# Reading an antibody interface on a bacterial nucleotidyl transferase domain

The target is a bacterial protein containing a polymerase nucleotidyl transferase domain. The site combines a hydrophobic helical surface, neighbouring strands and a lysine-bearing loop.

Target sequence: MLTSGEILTFLRNNKLTLKNKYFVTEIGLFGSFARDEQNENSDIDFLVIFEPDTPDLYSVEKELKEYLKNHFNREVDISAKKWINPVFKPLILKEAVYA

Starting antibody Fv: VH: EVKLVESGGGLVQPGGSRKLSCAASGFTFSSYDMAWVRQAPGKGPEWVAFIFDRGAFAYYADTVTGRFTISRENAKNTLYLEMSSLRSEDTAMYYCARDLDPYYPDGIFGYWGQGTSVTVSS VL: DVVMTQTPLSLPVSLGDQASISCRSSQSLLYSDGDTYLHWYLQKPGQSPKLLIYKVSNRASGVPDRFSGSGSGTDFTLKISRVEAEDLGVYFCSQSTYGPITFGGGTKLEIK

Backbone model:
């Protein structure tokens, strides 16, 4: 069964592709995989921070989603951000695991 | 046209419970971070809770922590606020609010619903 | 919590007057990214609040240019260059630099 460790290892090994092709500055897991509560049917939930000047972020997010879906062979959900107000940072650090 | 419509308010006794709903239309609901903001009569607004676009990251004011739960059903374009252990100081108009822009959870409330009134009285 | 204090509580005006509303925060709202998360809302009688100005000086979509925001640190001002009847109501400032998000108590703009 796919684990959070396997997902994080893939993300860390592919940081240059994520940055250069998909404009990703930070990427992390949340949801069931971040809590080790996943099953064989669980979606993978990513929080992704993109470069602020990313052109056509809607299309970039869609392409990134397909890239990750194809690698992990399961549904992927992306919470896409360019920036996160510091009001929310303590919550994110509590609930997410960054690569 | 962005439209937010709250429902589920009313009169409730202290210690009671209430679930508010906010029906969203006119925008891609799943792309936006959402909030509940309340306003007691004659007073300024008070932020209650904030939830990210995918429903995971929920943040609460200290005055409601442990008693209120924000949630969303993106498939139904609906935001919720479950309230329990209600007190007289929870009496207010409750507004559903949308953060201004996708991708930026800024706490800038660009759109507000009409509100639903909750009165906690014996 | 960051306390937001508005003055005056009530501002009587004649139509066509310039109006100025002050908002002061209990601590600096300048964040380390160089931005200041200070916002203004207008609540017209019988209506919900509506966003007017965000991040000190940026007008929300559809807001006339007679509204302007300024300030820095702890002291902020909303100016209306020529008050119109549609501008009457209660103005609230809000900050989202620090949790929890907080609002001022309001300034009522009303006819003399």
């Amino acid at each position: 069964m796919l684990t959070s460790g396997e997902i994080l290892t893939f993300l860390r090994n592919n940081k240059l592709t994520l940055k250069n092709k998909y404009f990703v500055t930070e990427i992390g897991l949340f949801g069931s995989f971040a809590r080790d509560e996943q099953n064989e049917n669980s979606d993978i939930d990513f929080l992704v921070i993109f470069e602020p000047d990313t052109p056509d972020l809607y299309s970039v997010e869609k392409e990134l989603k397909e890239y990750l879906k194809n690698h992990f062979n399961r549904e992927v959900d992306i919470s896409a951000k360019k920036w996160i107000n510091p009001v929310f940072k303590p919550l994110i650090l509590k609930e997410a695991v960054y690569a | 046209e962005v439209k937010l419509v709250e429902s589920g308010g009313g009169l409730v006794q202290p210690g009671g419970s209430r679930k508010l709903s906010c029906a969203a239309s006119g925008f891609t609901f799943s792309s936006y971070d959402m909030a509940w903001v309340r306003q007691a009569p004659g007073k300024g607004p008070e932020w209650v809770a904030f939830i990210f676009d995918r429903g995971a990251f929920a943040y609460y004011a200290d005055t409601v922590t442990g008693r209120f739960t924000i949630s969303r059903e993106n498939a139904k374009n609906t935001l919720y606020l479950e309230m329990s252990s209600l007190r007289s100081e929870d009496t207010a108009m409750y507004y559903c609010a949308r953060d201004l822009d996708p991708y930026y959870p800024d706490g800038i409330f660009g759109y507000w619903g009409q509100g639903t009134s909750v009165t906690v009285s014996s | 919590d960051v306390v937001m204090t508005q003055t005056p509580l009530s501002l009587p005006v004649s139509l066509g007057d310039q109006a100025s509303i002050s908002c002061r925060s209990s601590q600096s709202l300048l964040y380390s990214d160089g931005d200041t998360y200070l916002h203004w809302y207008l609540q017209k009688p019988g209506q919900s609040p509506k966003l007017l100005i965000y991040k000190v000086s940026n007008r929300a979509s559809g807001v006339p240019d007679r509204f302007s925001g300024s300030g820095s640190g702890t002291d902020f001002t909303l100016k209306i260059s020529r008050v119109e009847a549609e501008d009457l109501g209660v103005y609230f400032c809000s900050q989202s630099t620090y949790g929890p998000i907080t609002f001022g108590g309001g300034t009522k703009l009303e006819i003399k």

Every structure and effect here is predicted, and none rests on a binding measurement. Antibody residues are marked HC (heavy chain) or LC (light chain), unmarked residues are the target's, and numbering is sequential along each chain. Each trial is compared with the parent sequence, the best design so far.

## Trial 1

Problem: LC Y98 has no steady target contact. Does Y to Q at this position matter?

Solution: The mutation is predicted to be helpful and joins the parent sequence. LC Q98 only grazes V87, while HC Y59 loses that contact, so the contacts do not explain the gain.

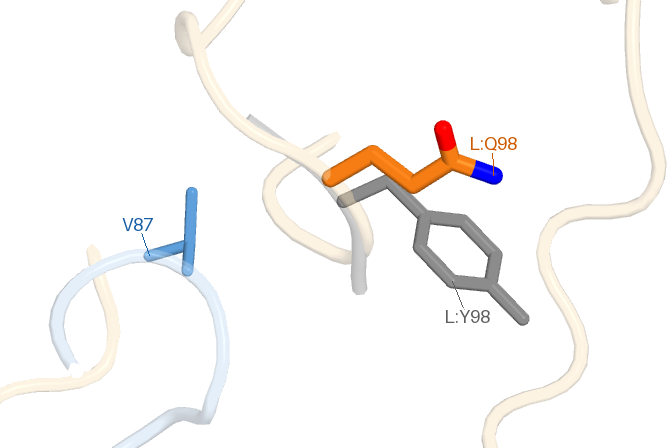
Y to Q at LC position 98 near V87, with the old side chain gray, the new orange and target residues blue. Only one of the repeated predictions is pictured each time, with dashes for its possible hydrogen bonds; the text follows the consensus of the predictions, so the two can differ.

## Trial 2

Problem: HC A56 touches F30, HC F57 lies against F30, L47, I92, E95 and A96, and LC S96 makes a backbone hydrogen bond with N85. What follows from A to N at HC position 56, F to R at HC position 57 and S to A at LC position 96?

Solution: The set is predicted to be very damaging. No reliable binding geometry emerges. Arginine may suit this largely hydrophobic patch poorly, though its effect is not isolated.

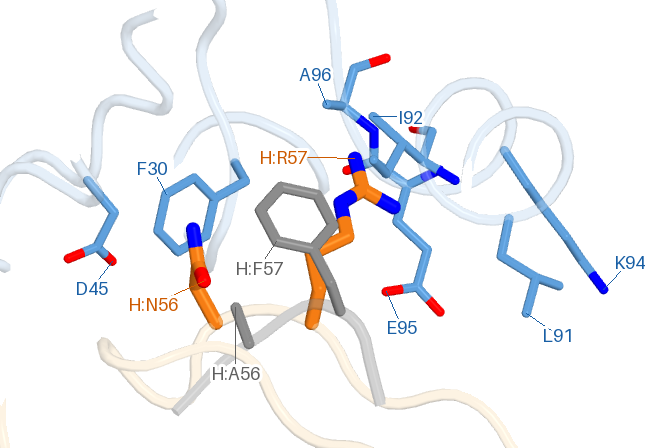
A to N at HC position 56 and F to R at HC position 57, overlaid on the earlier pose near F30, I92 and E95.

## Trial 3

Problem: HC Y103 contacts L57, A80, K81 and K82, HC Y104 contacts K82 and W83, and LC Y37 contacts W83. What about Y to G at HC position 103, with Y to R at both HC position 104 and LC position 37?

Solution: The modelled interface deteriorates. HC G103 makes backbone hydrogen bonds with K82 and W83, and both arginines touch W83. Lost ring packing and added positive charge near lysines are plausible causes.

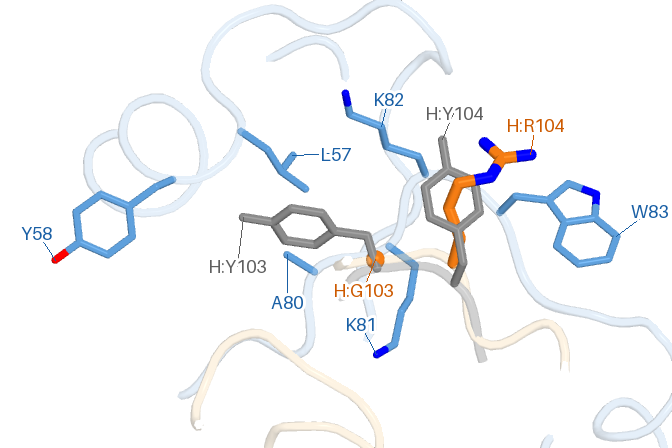
Y to G at HC position 103 and Y to R at HC position 104, with L57, K82 and W83.

## Trial 4

Problem: HC R54 forms salt bridges with E61 and D77, HC P105 rests against K81, I84 and F88, and HC G107 brushes F88. What happens with R to S at HC position 54, P to S at HC position 105 and G to V at HC position 107?

Solution: The modelled interface improves greatly, and all three enter the parent sequence. HC S54 hydrogen-bonds to S79. HC S105 gains hydrogen bonds to K81 and the W83 backbone, while HC V107 covers N85 and F88. Together, these close contacts probably outweigh the lost salt bridges.

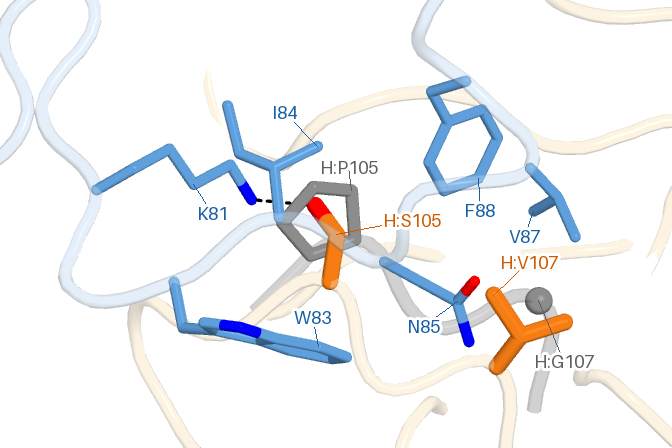
P to S at HC position 105 and G to V at HC position 107, with K81, N85 and F88.

## Trial 5

Problem: HC F52 touches K81, I84, F88 and I92, and HC Y103 touches L57, A80 and K82. How do F to I at HC position 52 and Y to D at HC position 103 fare?

Solution: This pair is predicted to be very harmful, leaving no dependable placement for the antibody. Losing either ring's packing could be responsible.

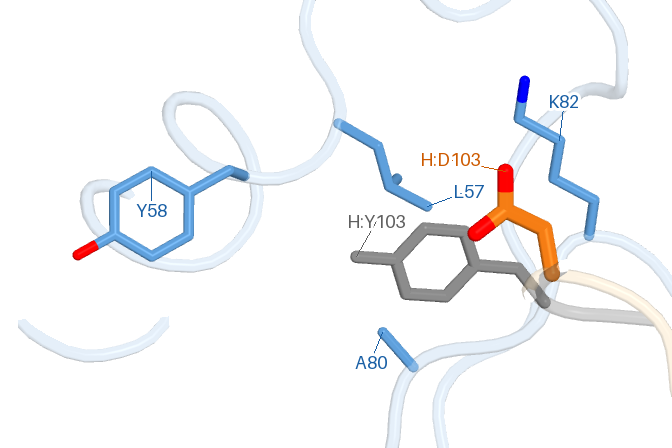
Y to D at HC position 103, with L57, Y58, A80 and K82.

## Trial 6

Problem: HC F50 and HC F52 both meet F88, while HC F57 meets F30, L47 and E95. What comes of F to D at HC position 50, F to G at HC position 52 and F to L at HC position 57?

Solution: The modelled interface deteriorates sharply. HC D50 still touches F88, but HC G52 has no stable contact and HC L57 misses L47. K81 loses its bonds to HC D53 and HC S105. Removing so much hydrophobic bulk may unsettle the neighbouring polar contacts.

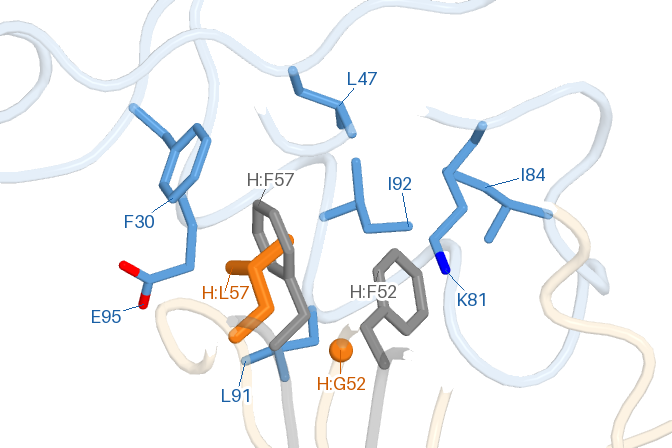
F to G at HC position 52 and F to L at HC position 57, with F30, L47, K81 and I84.

## Trial 7

Problem: HC Y104 lies against K82 and W83. What does Y to F at this position do?

Solution: The mutation is predicted to be harmless but brings no clear gain, so the parent sequence stands. Phenylalanine keeps both contacts, suggesting that the hydroxyl contributes little.

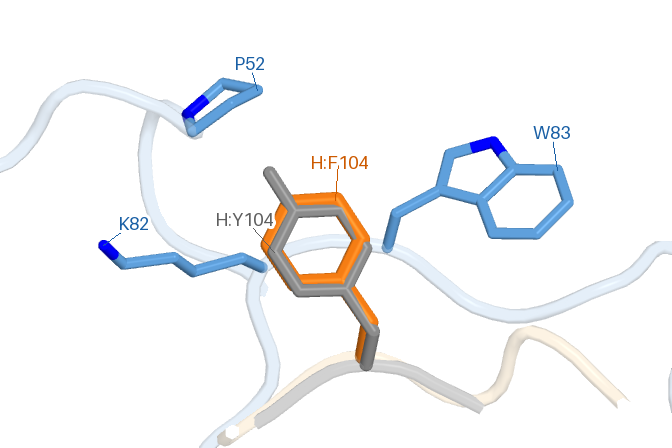
Y to F at HC position 104, with K82 and W83.

## Trial 8

Problem: HC F57 contacts F30, L47 and E95, and HC Y104 contacts K82 and W83. How about F to I at HC position 57 with Y to N at HC position 104?

Solution: The pair is predicted to be advantageous and is carried forward. HC I57 retains F30 and L47, while HC N104 only skims K81, K82 and W83. HC F52 now reaches L47 and S79, and HC D53 also rests against S79. Smaller side chains may let this loop settle closer, though neither mutation can be credited alone.

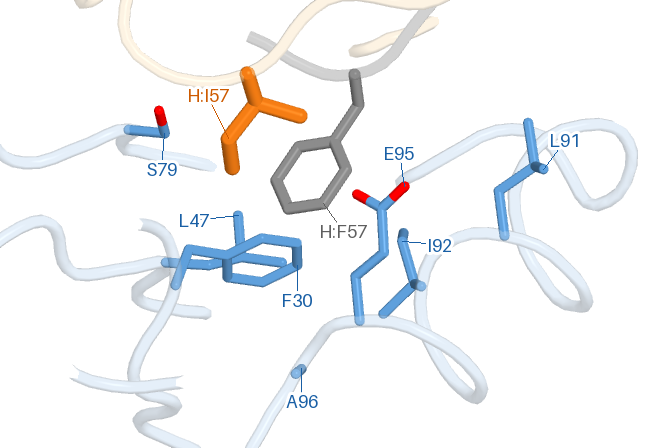
F to I at HC position 57, with F30, L47 and S79.

## Trial 9

Problem: HC F52 spans L47, S79, K81, I84 and F88. HC D53 bonds to the A80 backbone and forms a salt bridge with K81, and LC S96 hydrogen-bonds to N85. What follows from F to K at HC position 52, D to P at HC position 53 and S to T at LC position 96?

Solution: Predicted to be severely damaging, the combination yields no trustworthy pose. Lysine would bring positive charge beside K81 just as proline removes a countercharge, which may explain the result.

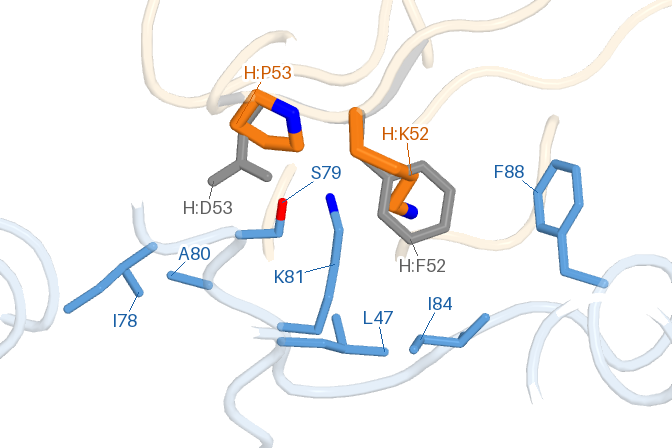
F to K at HC position 52 and D to P at HC position 53, overlaid on the earlier pose near S79, K81 and F88.

## Trial 10

Problem: HC S31 grazes Y58, HC D53 pairs with K81, and LC Y31 rests against P86. What is the effect of S to M at HC position 31, D to W at HC position 53 and Y to L at LC position 31?

Solution: The modelled interface deteriorates markedly, and the antibody shifts. HC M31 brushes K81 and LC L31 meets W83. HC W53 contacts L47, S79 and K81, all of which HC F52 loses. Tryptophan probably crowds its neighbour while giving up the salt bridge.

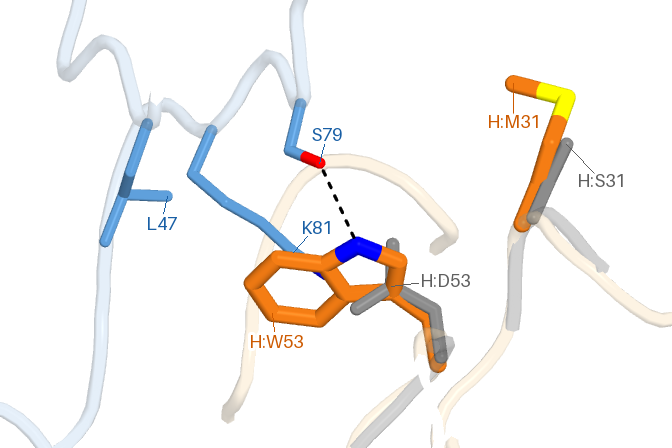
D to W at HC position 53 and S to M at HC position 31 near L47, S79 and K81, with the old binder overlaid on the new pose.

## Trial 11

Problem: HC F52 reaches from L47 to F88, and LC S96 hydrogen-bonds to N85. What about F to V at HC position 52 with S to D at LC position 96?

Solution: Together they are predicted to be very harmful. HC V52 only skims S79 and I92, LC D96 loses the N85 bonds, and HC D53 comes near the like-charged E61. Valine seems too small to replace the ring, though the lost bonds may also count.

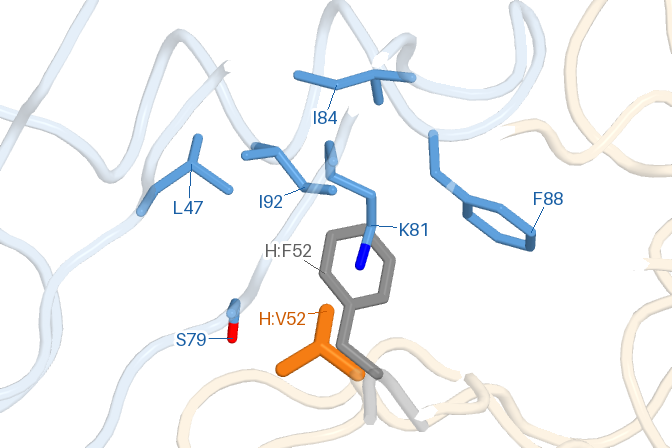
F to V at HC position 52, with L47, S79, K81 and F88.

## Trial 12

Problem: HC D53 bonds to A80 and K81, HC S54 bonds to S79, and LC Y31 touches P86. How do D to E at HC position 53, S to R at HC position 54 and Y to W at LC position 31 fare?

Solution: The set is predicted to be highly damaging. HC E53 and LC W31 preserve the old contacts, and HC R54 forms salt bridges with E61 and D77. Yet HC F52 loses L47 and S79, so the longer side chains may hold the loop away from the strands.

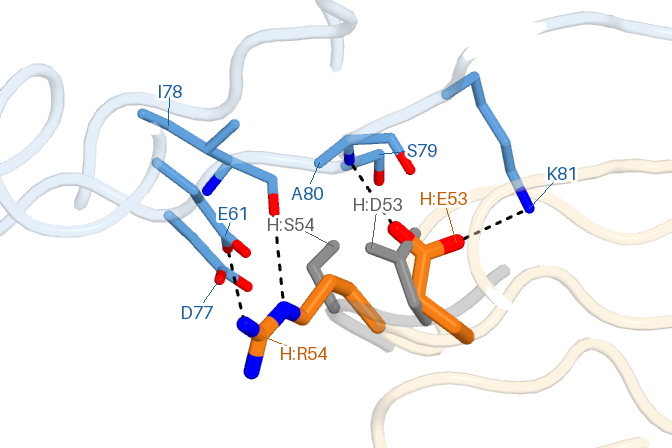
D to E at HC position 53 and S to R at HC position 54, with E61, D77, S79 and K81.

## Trial 13

Problem: HC F52 contacts L47, S79, K81, I84 and F88. What does F to N at this position do alone?

Solution: This single mutation is predicted to be severely harmful, and no convincing complex forms. A small polar amide presumably cannot replace a broad hydrophobic ring, consistent with the poor outcome of every other variant changed here.

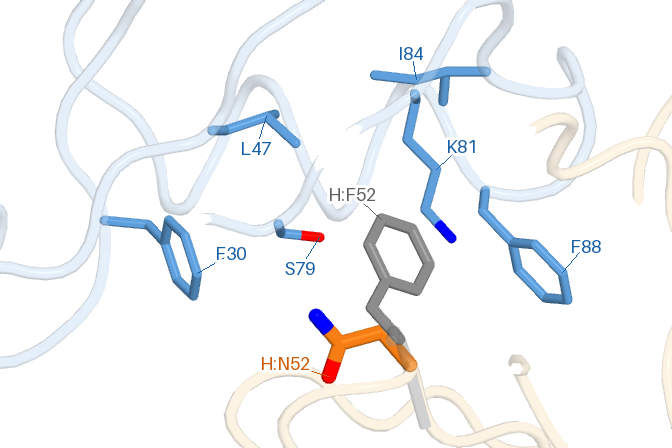
F to N at HC position 52, with L47, K81, I84 and F88.

## Trial 14

Problem: HC F50 touches F88, HC S54 bonds to S79, and LC I101 grazes V87. What results from F to I at HC position 50, S to R at HC position 54 and I to F at LC position 101?

Solution: The modelled interface deteriorates greatly. HC I50 keeps F88, LC F101 leans on V87, and HC R54 pairs with E61. However, HC F52 loses S79 and HC I57 loses L47. Arginine again accompanies looser packing on the strands, though it is never tested alone.

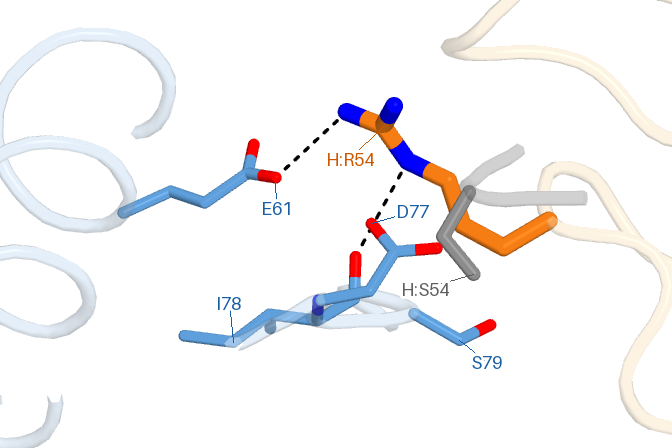
S to R at HC position 54, with E61, D77, I78 and S79.

## Trial 15

Problem: HC D53 forms a salt bridge with K81, LC Y31 touches P86, and LC I101 brushes V87. What happens with D to N at HC position 53, Y to W at LC position 31 and I to L at LC position 101?

Solution: These mutations are predicted to be harmful. LC W31 keeps P86 and LC L101 meets V87. HC N53 hydrogen-bonds to A80 and K81 but lacks the charge, and HC F52 loses L47 and S79. Either loss could contribute.

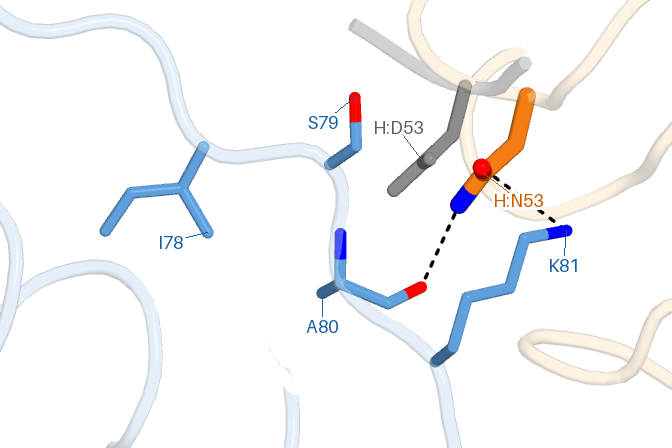
D to N at HC position 53, with S79, A80 and K81.

## What this target wants

The best design combines the mutations of trials 1, 4 and 8. Its modelled interface is confidently placed and greatly improved over the start.

Final sequence: VH: EVKLVESGGGLVQPGGSRKLSCAASGFTFSSYDMAWVRQAPGKGPEWVAFIFDSGAIAYYADTVTGRFTISRENAKNTLYLEMSSLRSEDTAMYYCARDLDPYNSDVIFGYWGQGTSVTVSS VL: DVVMTQTPLSLPVSLGDQASISCRSSQSLLYSDGDTYLHWYLQKPGQSPKLLIYKVSNRASGVPDRFSGSGSGTDFTLKISRVEAEDLGVYFCSQSTQGPITFGGGTKLEIK

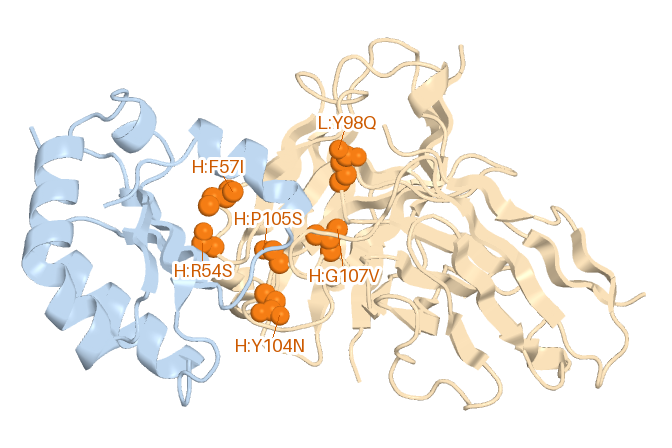
The final complex, with the target pale blue, the binder pale orange and changed side chains as orange spheres.

The predictions most clearly favor phenylalanine at HC position 52, spanning L47, I84 and F88. Around it, they favor hydrophobic cover from HC F50 and HC V107 on F88, and HC I57 on F30 and L47. HC Y103 supplies another ring against L57, Y58 and K82, whereas HC position 104 needs none.

Among polar contacts, they favor HC D33 and HC D53 paired with K81, and small serines: HC S54 at S79, HC S105 at K81 and LC S96 at N85. Most of these preferences are inferred from retained contacts or grouped mutations.

The predictions argue against smaller or polar replacements for HC F52, losing the charge of HC D53, and bulky residues at HC positions 53 and 54, even when these offer new salt bridges.